User: The target is an acetyltransferase family protein from Corynebacterium.

Target sequence: MTNFQWRPATDSDRPFIAWMDELTETFGDESQPLPEDYVVTRRQYVDQWDASQGGVILFATSLDDADLESLSSDMTRTDPFEPRVSREVAYSAAAIKAEWLERGDSSSSEECEGYEVPVGAAWLRTFTKDDPGYGFVENGIPEVAIALRPGVVGRRLSQPMIAGLLEYARELGYPGVSLAVHDANPRAAKAYVKAGFELVGRSSFPDHDVMVVRF

Starting minibinder: RREVDADPDELDPDETEEELVDDLVDEMVYTRAIGADGGLAREHLERQREAEAEARAEVRRLRAA

Here is the predicted structure of the unmutated complex.
């Protein structure tokens, strides 16, 4: 029986966040090409991110057979900027489980911790007015980027992940959180309203609304 | 580590059909998509409509049981 949990993101989660950031660009469809200038947003939202800015990782534990299968076959893209990183090796549920079993056998340990499979991320960038992101509101309010991996779509995980991020952002002392949402994604905009975000205007970049929640 | 209660089969009987559909479809949460052109945008809108139709069918199936 699969359980889901979230934890604060660490710097070692950046390669997973890089995958999640690509998913934002194509609404989760890896068969679609990344934008021609993706190097710019990859730098803004991934390369310049660090754990001190904040973020949460949603992960699965105690995976049942169905989730083991869906989370072992839901990745097809190689990181175009770090092609030596294998997402299948790092994030396939079957590969993670196999490595855990091999390590557990050799340690033979007492209370072996289970294995964890990351399934989504929400991460914060502290942009400034002189170097803004798509969802910039003002200095001091971080912008969140959000994605779930394809293998867990339809599992009602977005609201708990967003709630976890907002709880963590409060703990870090931020006065609020902002985001940008593309005009073609009204389902996401509706989910953000449900999570407490309010529309505050148009992005200075094309085709996006800016939303914010204040604490 | 914080637990997440996620169970798509556990529906609130006091919610409307539309509220339950919203709960099931909100997994399409992605933020920015700077290069989305008319083709990608149209395909994503179609996927959202398909997901809504599937969610509505599932809500109706569970309520009939």
């Amino acid at each position: 029986m699969t359980n889901f949990q979230w934890r604060p993101a660490t710097d070692s989660d950046r390669p997973f966040i890089a995958w999640m950031d690509e998913l934002t660009e194509t609404f989760g469809d890896e068969s679609q090409p990344l934008p021609e200038d993706y190097v710019v947003t990859r730098r803004q939202y991934v390369d310049q991110w660090d754990a001190s800015q904040g973020g949460v990782i949603l992960f699965a534990t105690s995976l049942d057979d169905a989730d083991l299968e869906s989370l072992s076959s839901d990745m097809t893209r190689t990181d175009p900027f770090e092609p030596r990183v294998s997402r299948e090796v790092a994030y396939s549920a079957a590969a993670i489980k196999a490595e855990w079993l091999e390590r557990g056998d050799s340690s033979s340990s007492e209370e072996c911790e289970g294995y964890e499979v990351p399934v989504g991320a929400a991460w914060l960038r502290t942009f400034t007015k002189d170097d803004p992101g798509y969802g910039f509101v003002e200095n001091g309010i971080p912008e969140v980027a959000i994605a779930l991996r394809p293998g867990v779509v339809g599992r009602r995980l977005s609201q708990p992940m967003i709630a976890g991020l907002l709880e963590y952002a409060r703990e870090l002392g931020y006065p609020g959180v902002s985001l940008a949402v593309h005009d073609a994604n009204p389902r996401a905009a509706k989910a953000y309203v449900k999570a407490g975000f309010e529309l505050v205007g148009r992005s200075s970049f094309p085709d996006h609304d800016v939303m914010v929640v204040r604490f | 580590r914080r637990e997440v209660d996620a169970d798509p089969d556990e529906l609130d009987p006091d919610e409307t059909e539309e509220e339950l559909v919203d709960d099931l479809v909100d997994e399409m949460v992605y933020t920015r998509a700077i290069g989305a052109d008319g083709g990608l945008a149209r395909e994503h809108l179609e996927r959202q409509r398909e997901a809504e139709a599937e969610a509505r069918a599932e809500v109706r199936r569970l309520r009939a049981a």

All structures and shifts in binding here are computed predictions, unconfirmed by measurement.

The first round changes binder valine 4 to phenylalanine and tyrosine 30 to valine. Where does this variant land relative to its parent, the starting design?

Model: Below it in the predictions, so the parent stays. Binder Tyr30 lies against target Leu23, Thr24, Phe27, Gly28 and Ala147 and hydrogen-bonds to the Leu148 backbone. Valine loses Leu23, Gly28 and that bond. The binder's new Phe4 reaches target Leu58 and Leu157 but gives up backbone pairing with target Phe4. Either change could be responsible.

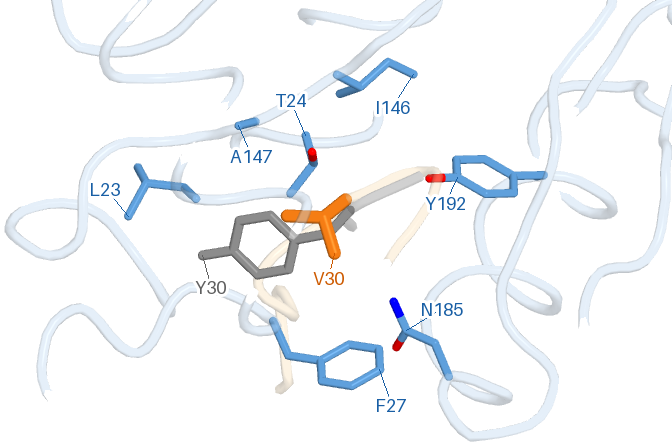
Tyrosine 30 to valine, with the old side chain gray, the new one orange, and target residues including Leu23, Thr24 and Phe27 blue. These views use one predicted model apiece and draw its polar contacts as dashes; the text counts only contacts that most of the models share.

User: What is the expected outcome of glycine 35 to asparagine?

Model: Probably diminished binding, so glycine stays. In the binder's loop, Gly35 only grazes target Glu25 and Pro35. Asparagine rests against Pro35, while binder Arg47 loses its bond to the target's Phe27 backbone. The loop may need glycine's flexibility.

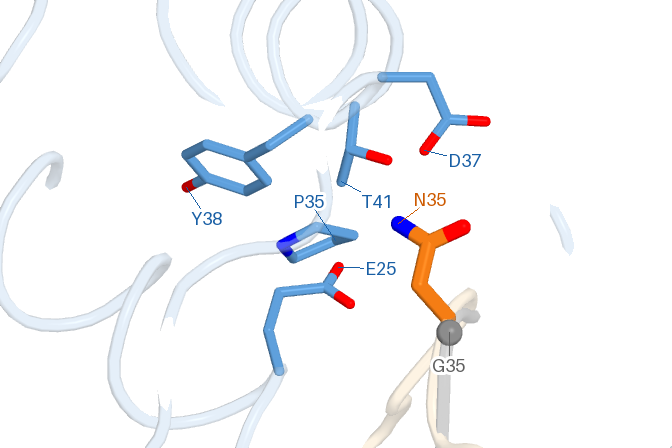
Glycine 35 to asparagine, with target Glu25 and Pro35.

User: What is the effect of valine 25 to alanine with glycine 38 to proline?

Model: Positive, as predicted, and this becomes the parent. Binder Val25 leans on target Arg187, which alanine hardly reaches. Position 38, in the binder's second helix, has no lasting target contact either way, and binder Thr31 gains contact with target Leu179. Proline might stiffen the binder, but neither change can be credited alone.

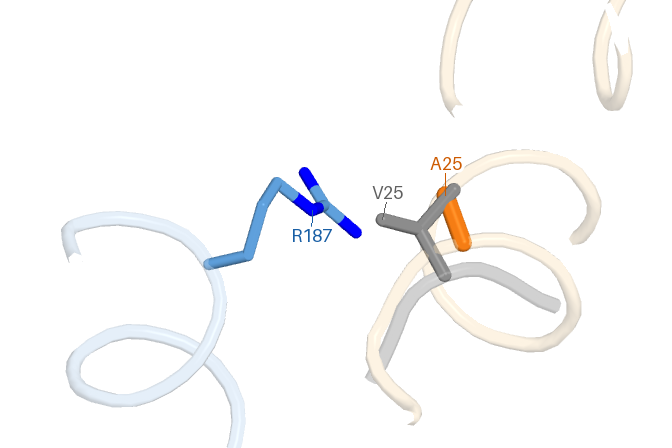
Valine 25 to alanine, with target Arg187.

User: Does tyrosine 30 to glutamine make a weaker binder?

Model: Yes, it is predicted to be weaker, and tyrosine stays. Glutamine keeps the backbone hydrogen bonds to target Asn185 and Tyr192, but of the ring's packing partners only target Thr24 remains, and the Leu148 bond disappears. As with valine, the likely problem is space that an aromatic ring fills better.

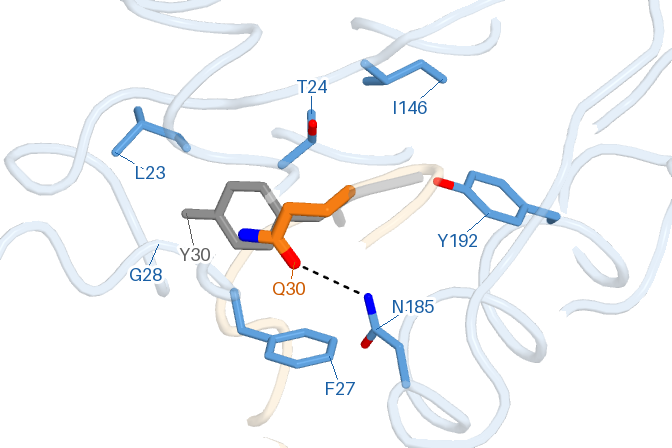
Tyrosine 30 to glutamine, with target Leu23, Thr24, Phe27 and Gly28.

User: Where does aspartate 7 to glutamate land relative to the parent?

Model: On par in the predictions, so the parent stands. Binder Asp7 only brushes target Met1 and Arg156, and glutamate finds no steady partner. This peripheral loop position seems indifferent to the acid's length.

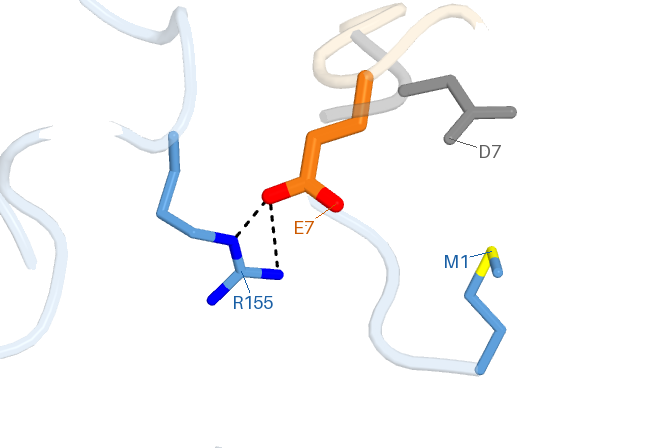
Aspartate 7 to glutamate, with target Met1 and Arg155.

User: What is expected from arginine 32 to glutamate with leucine 45 to glycine?

Model: Probably greatly diminished binding, and neither is kept. Binder Arg32 forms salt bridges with target Asp21 and Glu25, whereas glutamate puts a negative charge near target Asp21 and Glu143. Glycine removes binder Leu45's packing against target Ala184 and Pro186 and may loosen the second helix. Both changes plausibly hurt.

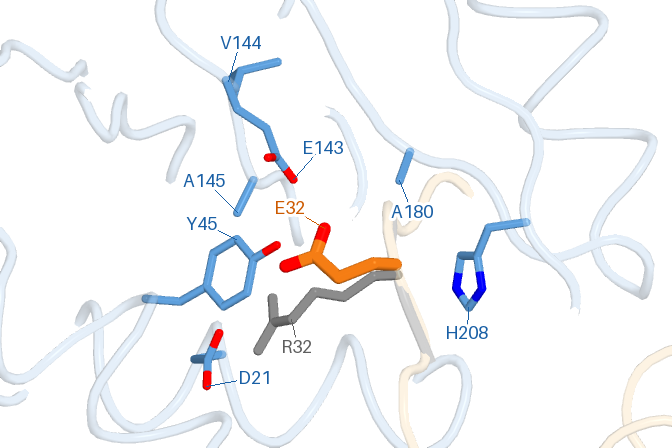
Arginine 32 to glutamate, with target Asp21, Tyr45 and Glu143.

User: How do arginine 1 to alanine and alanine 25 to glutamine affect binding?

Model: Negatively, by prediction, so both are dropped. Binder Ala1 still touches target Phe59 but lacks arginine's salt bridge to Glu116. Binder Gln25 settles against target Arg187, while binder Glu52 loses its bridge to that residue. Either lost charge pair could matter.

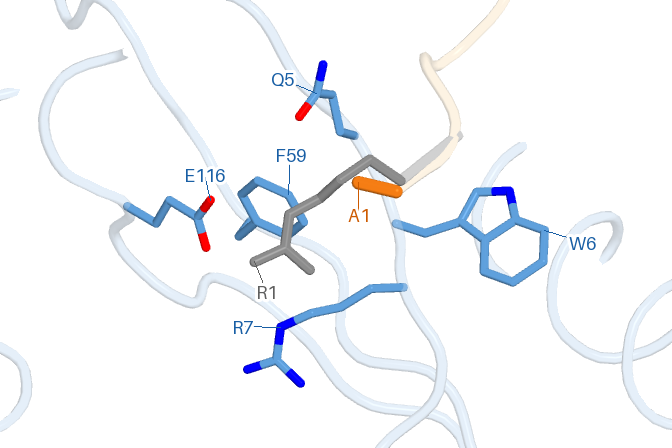
Arginine 1 to alanine, with target Arg7, Phe59 and Glu116.

User: Does aspartate 23 to glutamate weaken binding?

Model: No, it is predicted to strengthen it, and this becomes the parent. In the binder's first helix, Asp23 forms a salt bridge with target Lys194. Glutamate keeps it and also pairs with target Arg156, probably because the extra carbon lets it reach both.

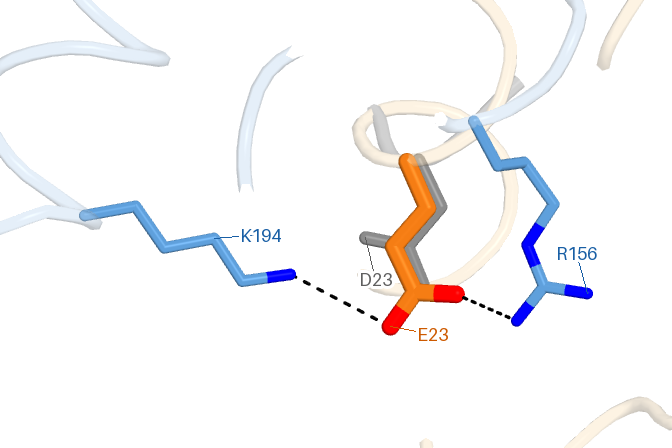
Aspartate 23 to glutamate, with target Arg156 and Lys194.

User: Where does glutamate 27 to methionine land against that parent?

Model: Below it, as modelled, and it is set aside. Binder Glu27 hydrogen-bonds to the backbone of target Arg156, Leu157 and Ser158, while methionine only touches Val153. It presumably leaves a long side chain beside that backbone without offering the oxygens to bond with it.

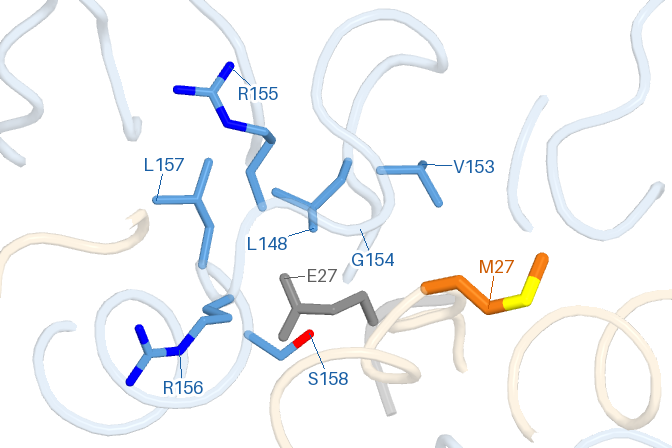
Glutamate 27 to methionine, with target Val153, Arg156, Leu157 and Ser158.

User: What is the expected outcome of alanine 25 to serine?

Model: Probably reduced binding, so alanine stays. In this parent, binder Ala25 rests against target Arg187, which serine scarcely touches. A small nonpolar group may suit the arginine's carbon stem better than a hydroxyl does.

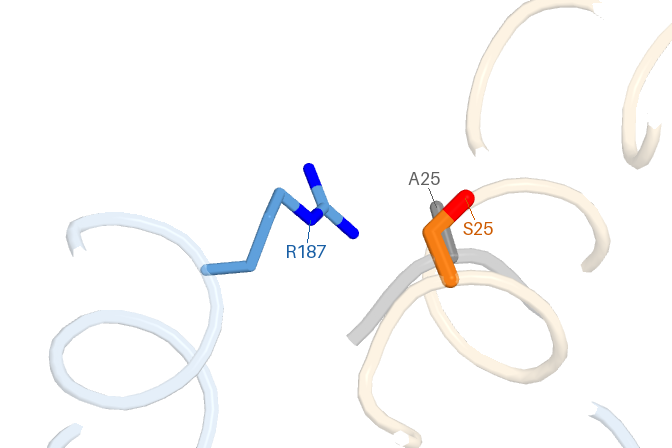
Alanine 25 to serine, with target Arg187.

User: What is the effect of leucine 24 to isoleucine with arginine 47 to lysine?

Model: Negative, the predictions say, and the parent stays. Binder Ile24 loses most of leucine's contact with target Arg156. Binder Lys47 trades arginine's hydrogen bond to the target's Phe27 backbone for a salt bridge with Asp29. Binder Glu23 also loses target Lys194. The new bridge apparently fails to offset the losses, though the changes cannot be separated.

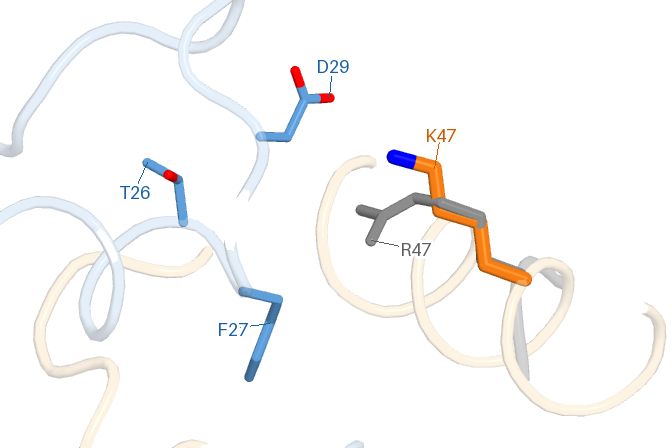
Arginine 47 to lysine, with target Phe27 and Asp29.

User: Does leucine 40 to tryptophan make a weaker binder?

Model: Yes, far weaker by prediction, so leucine stays. From the binder's second helix, Leu40 fits against target Thr26, Phe27 and Gln32. Tryptophan loses Thr26 but adds contact with Asp29 and a hydrogen bond to Gln32. Farther away, binder Glu23 loses target Lys194. The bulky ring may shift how the binder sits, since the local contacts hardly explain so large a drop.

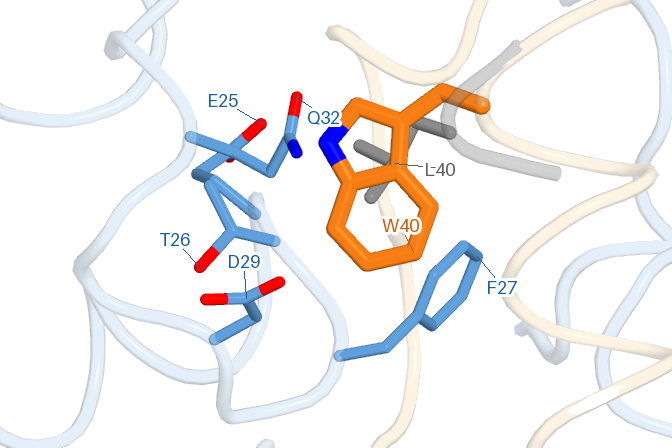
Leucine 40 to tryptophan, with target Thr26, Phe27, Asp29 and Gln32.

User: Where does aspartate 22 to threonine land?

Model: Far below the parent in predicted binding, and it is dropped. Asp22, in the binder's first helix, forms salt bridges with target Arg187 and Lys190. Neutral threonine merely skims Arg187, which suggests that this basic patch needs a negative partner.

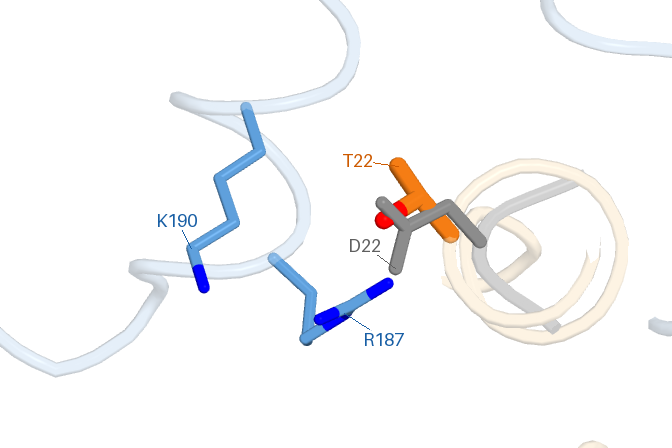
Aspartate 22 to threonine, with target Arg187 and Lys190.

User: What is expected from valine 4 to lysine with threonine 31 to arginine?

Model: Probably much poorer binding, so neither carries forward. Binder Thr31 nestles among target Ala145, Ile146, Leu179 and Tyr192 and bonds to the Ile146 backbone. Arginine, likely too long for that space, lies against target Phe27 instead. Binder Lys4 loses valine's backbone pairing with target Phe4 and its packing against Pro160. Each change's share is unknown.

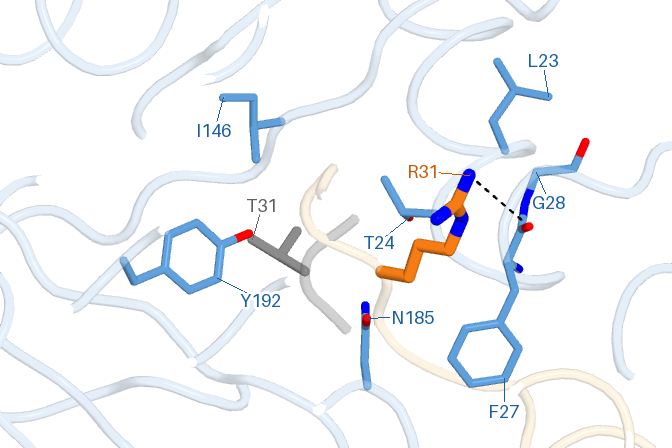
Threonine 31 to arginine, with target Phe27, Ile146 and Tyr192.

User: What is the effect of aspartate 26 to glutamine?

Model: Negative, as computed, and aspartate stays. In the binder's loop, Asp26 makes a salt bridge with target Arg187 and a backbone hydrogen bond to Ser158. Glutamine has neither and touches target Gly154, so the charge probably helps position this loop.

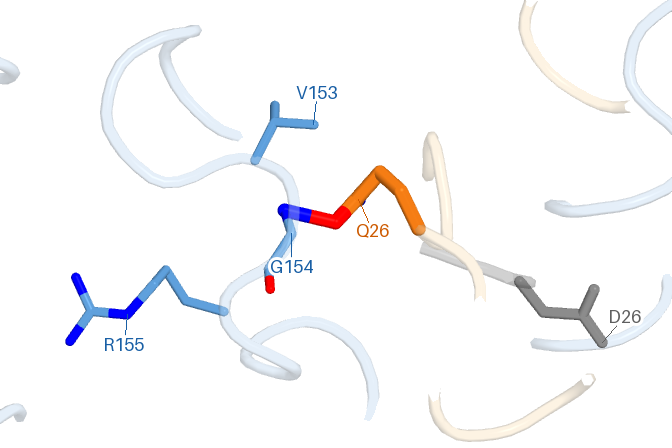
Aspartate 26 to glutamine, with the old binder laid onto the new pose beside target Val153, Gly154 and Arg155.

User: Do aspartate 22 to proline and alanine 25 to serine weaken binding?

Model: Yes, greatly in the predictions, and both are discarded. The variant cannot be placed reliably on the target, so its contacts are unknown. Proline removes the charge that pairs with target Arg187 and Lys190 and may disturb the binder's first helix, while serine is already unfavorable alone.

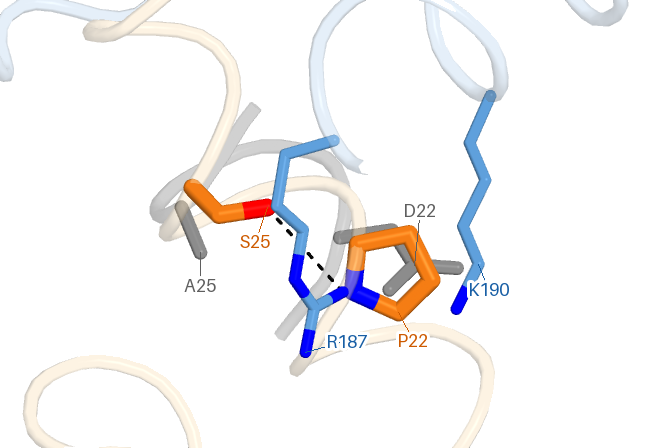
Aspartate 22 to proline and alanine 25 to serine, with target Arg187 and Lys190.

User: Where does glutamate 15 to leucine with glutamate 27 to glycine land?

Model: Above the parent in predicted binding, and both are kept. Binder position 15 has no steady target contact before or after. Gly27 gives up glutamate's side-chain bonds and makes only a backbone bond to target Ser158, but binder Asp26 now bonds to the backbone of target Arg156, Leu157 and Ser158. Glycine may let the neighboring acid take over in a way methionine does not. Binder Leu11 also gains contact with target Arg156, and neither change is tested alone.

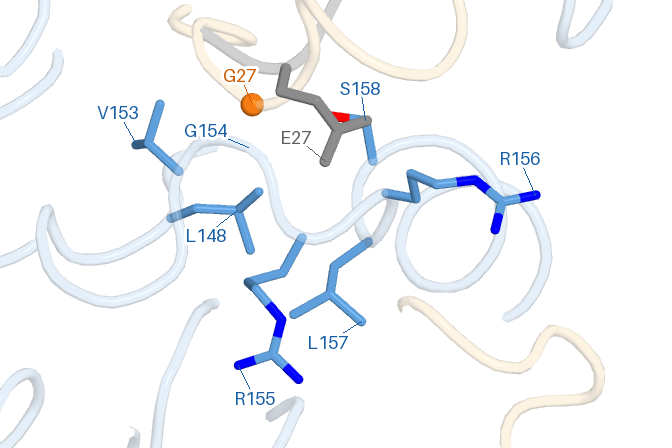
Glutamate 27 to glycine, with target Arg156, Leu157 and Ser158.

User: Which design is best overall, and what does this target want?

Model: The best is predicted to bind far better than the start, with a confidently modelled interface. It carries Leu15, Glu23, Ala25, Gly27 and Pro38.

Final sequence: RREVDADPDELDPDLTEEELVDELADGMVYTRAIGADPGLAREHLERQREAEAEARAEVRRLRAA

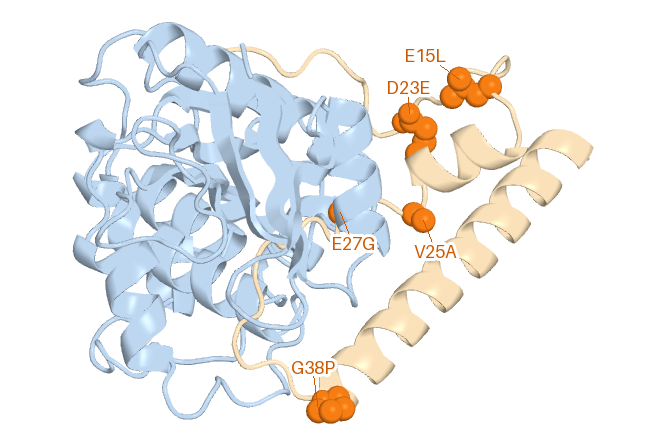
The final complex, with the target pale blue, the binder pale orange and side chains that differ from the start as orange spheres.

The predictions favor acids at binder positions 22 and 23, with the longer glutamate at 23, facing target Arg187, Lys190, Arg156 and Lys194. They also favor an acid against the target backbone from Arg156 to Ser158, supplied here by binder Asp26 beside Gly27.

Elsewhere in the binder's central loop, they prefer alanine over serine at 25, aromatic tyrosine at 30 and glycine at 35, and in the second helix, moderately sized Leu40. Paired changes suggest, less firmly, keeping compact Thr31, positive Arg32 opposite target Asp21 and Glu25, and the binder's nonpolar Val4 and Leu45.

They disfavor removing the binder's charge at 22 or 26, shrinking 30, placing methionine at 27 or tryptophan at 40, and probably enlarging 31 or reversing the charge at 32.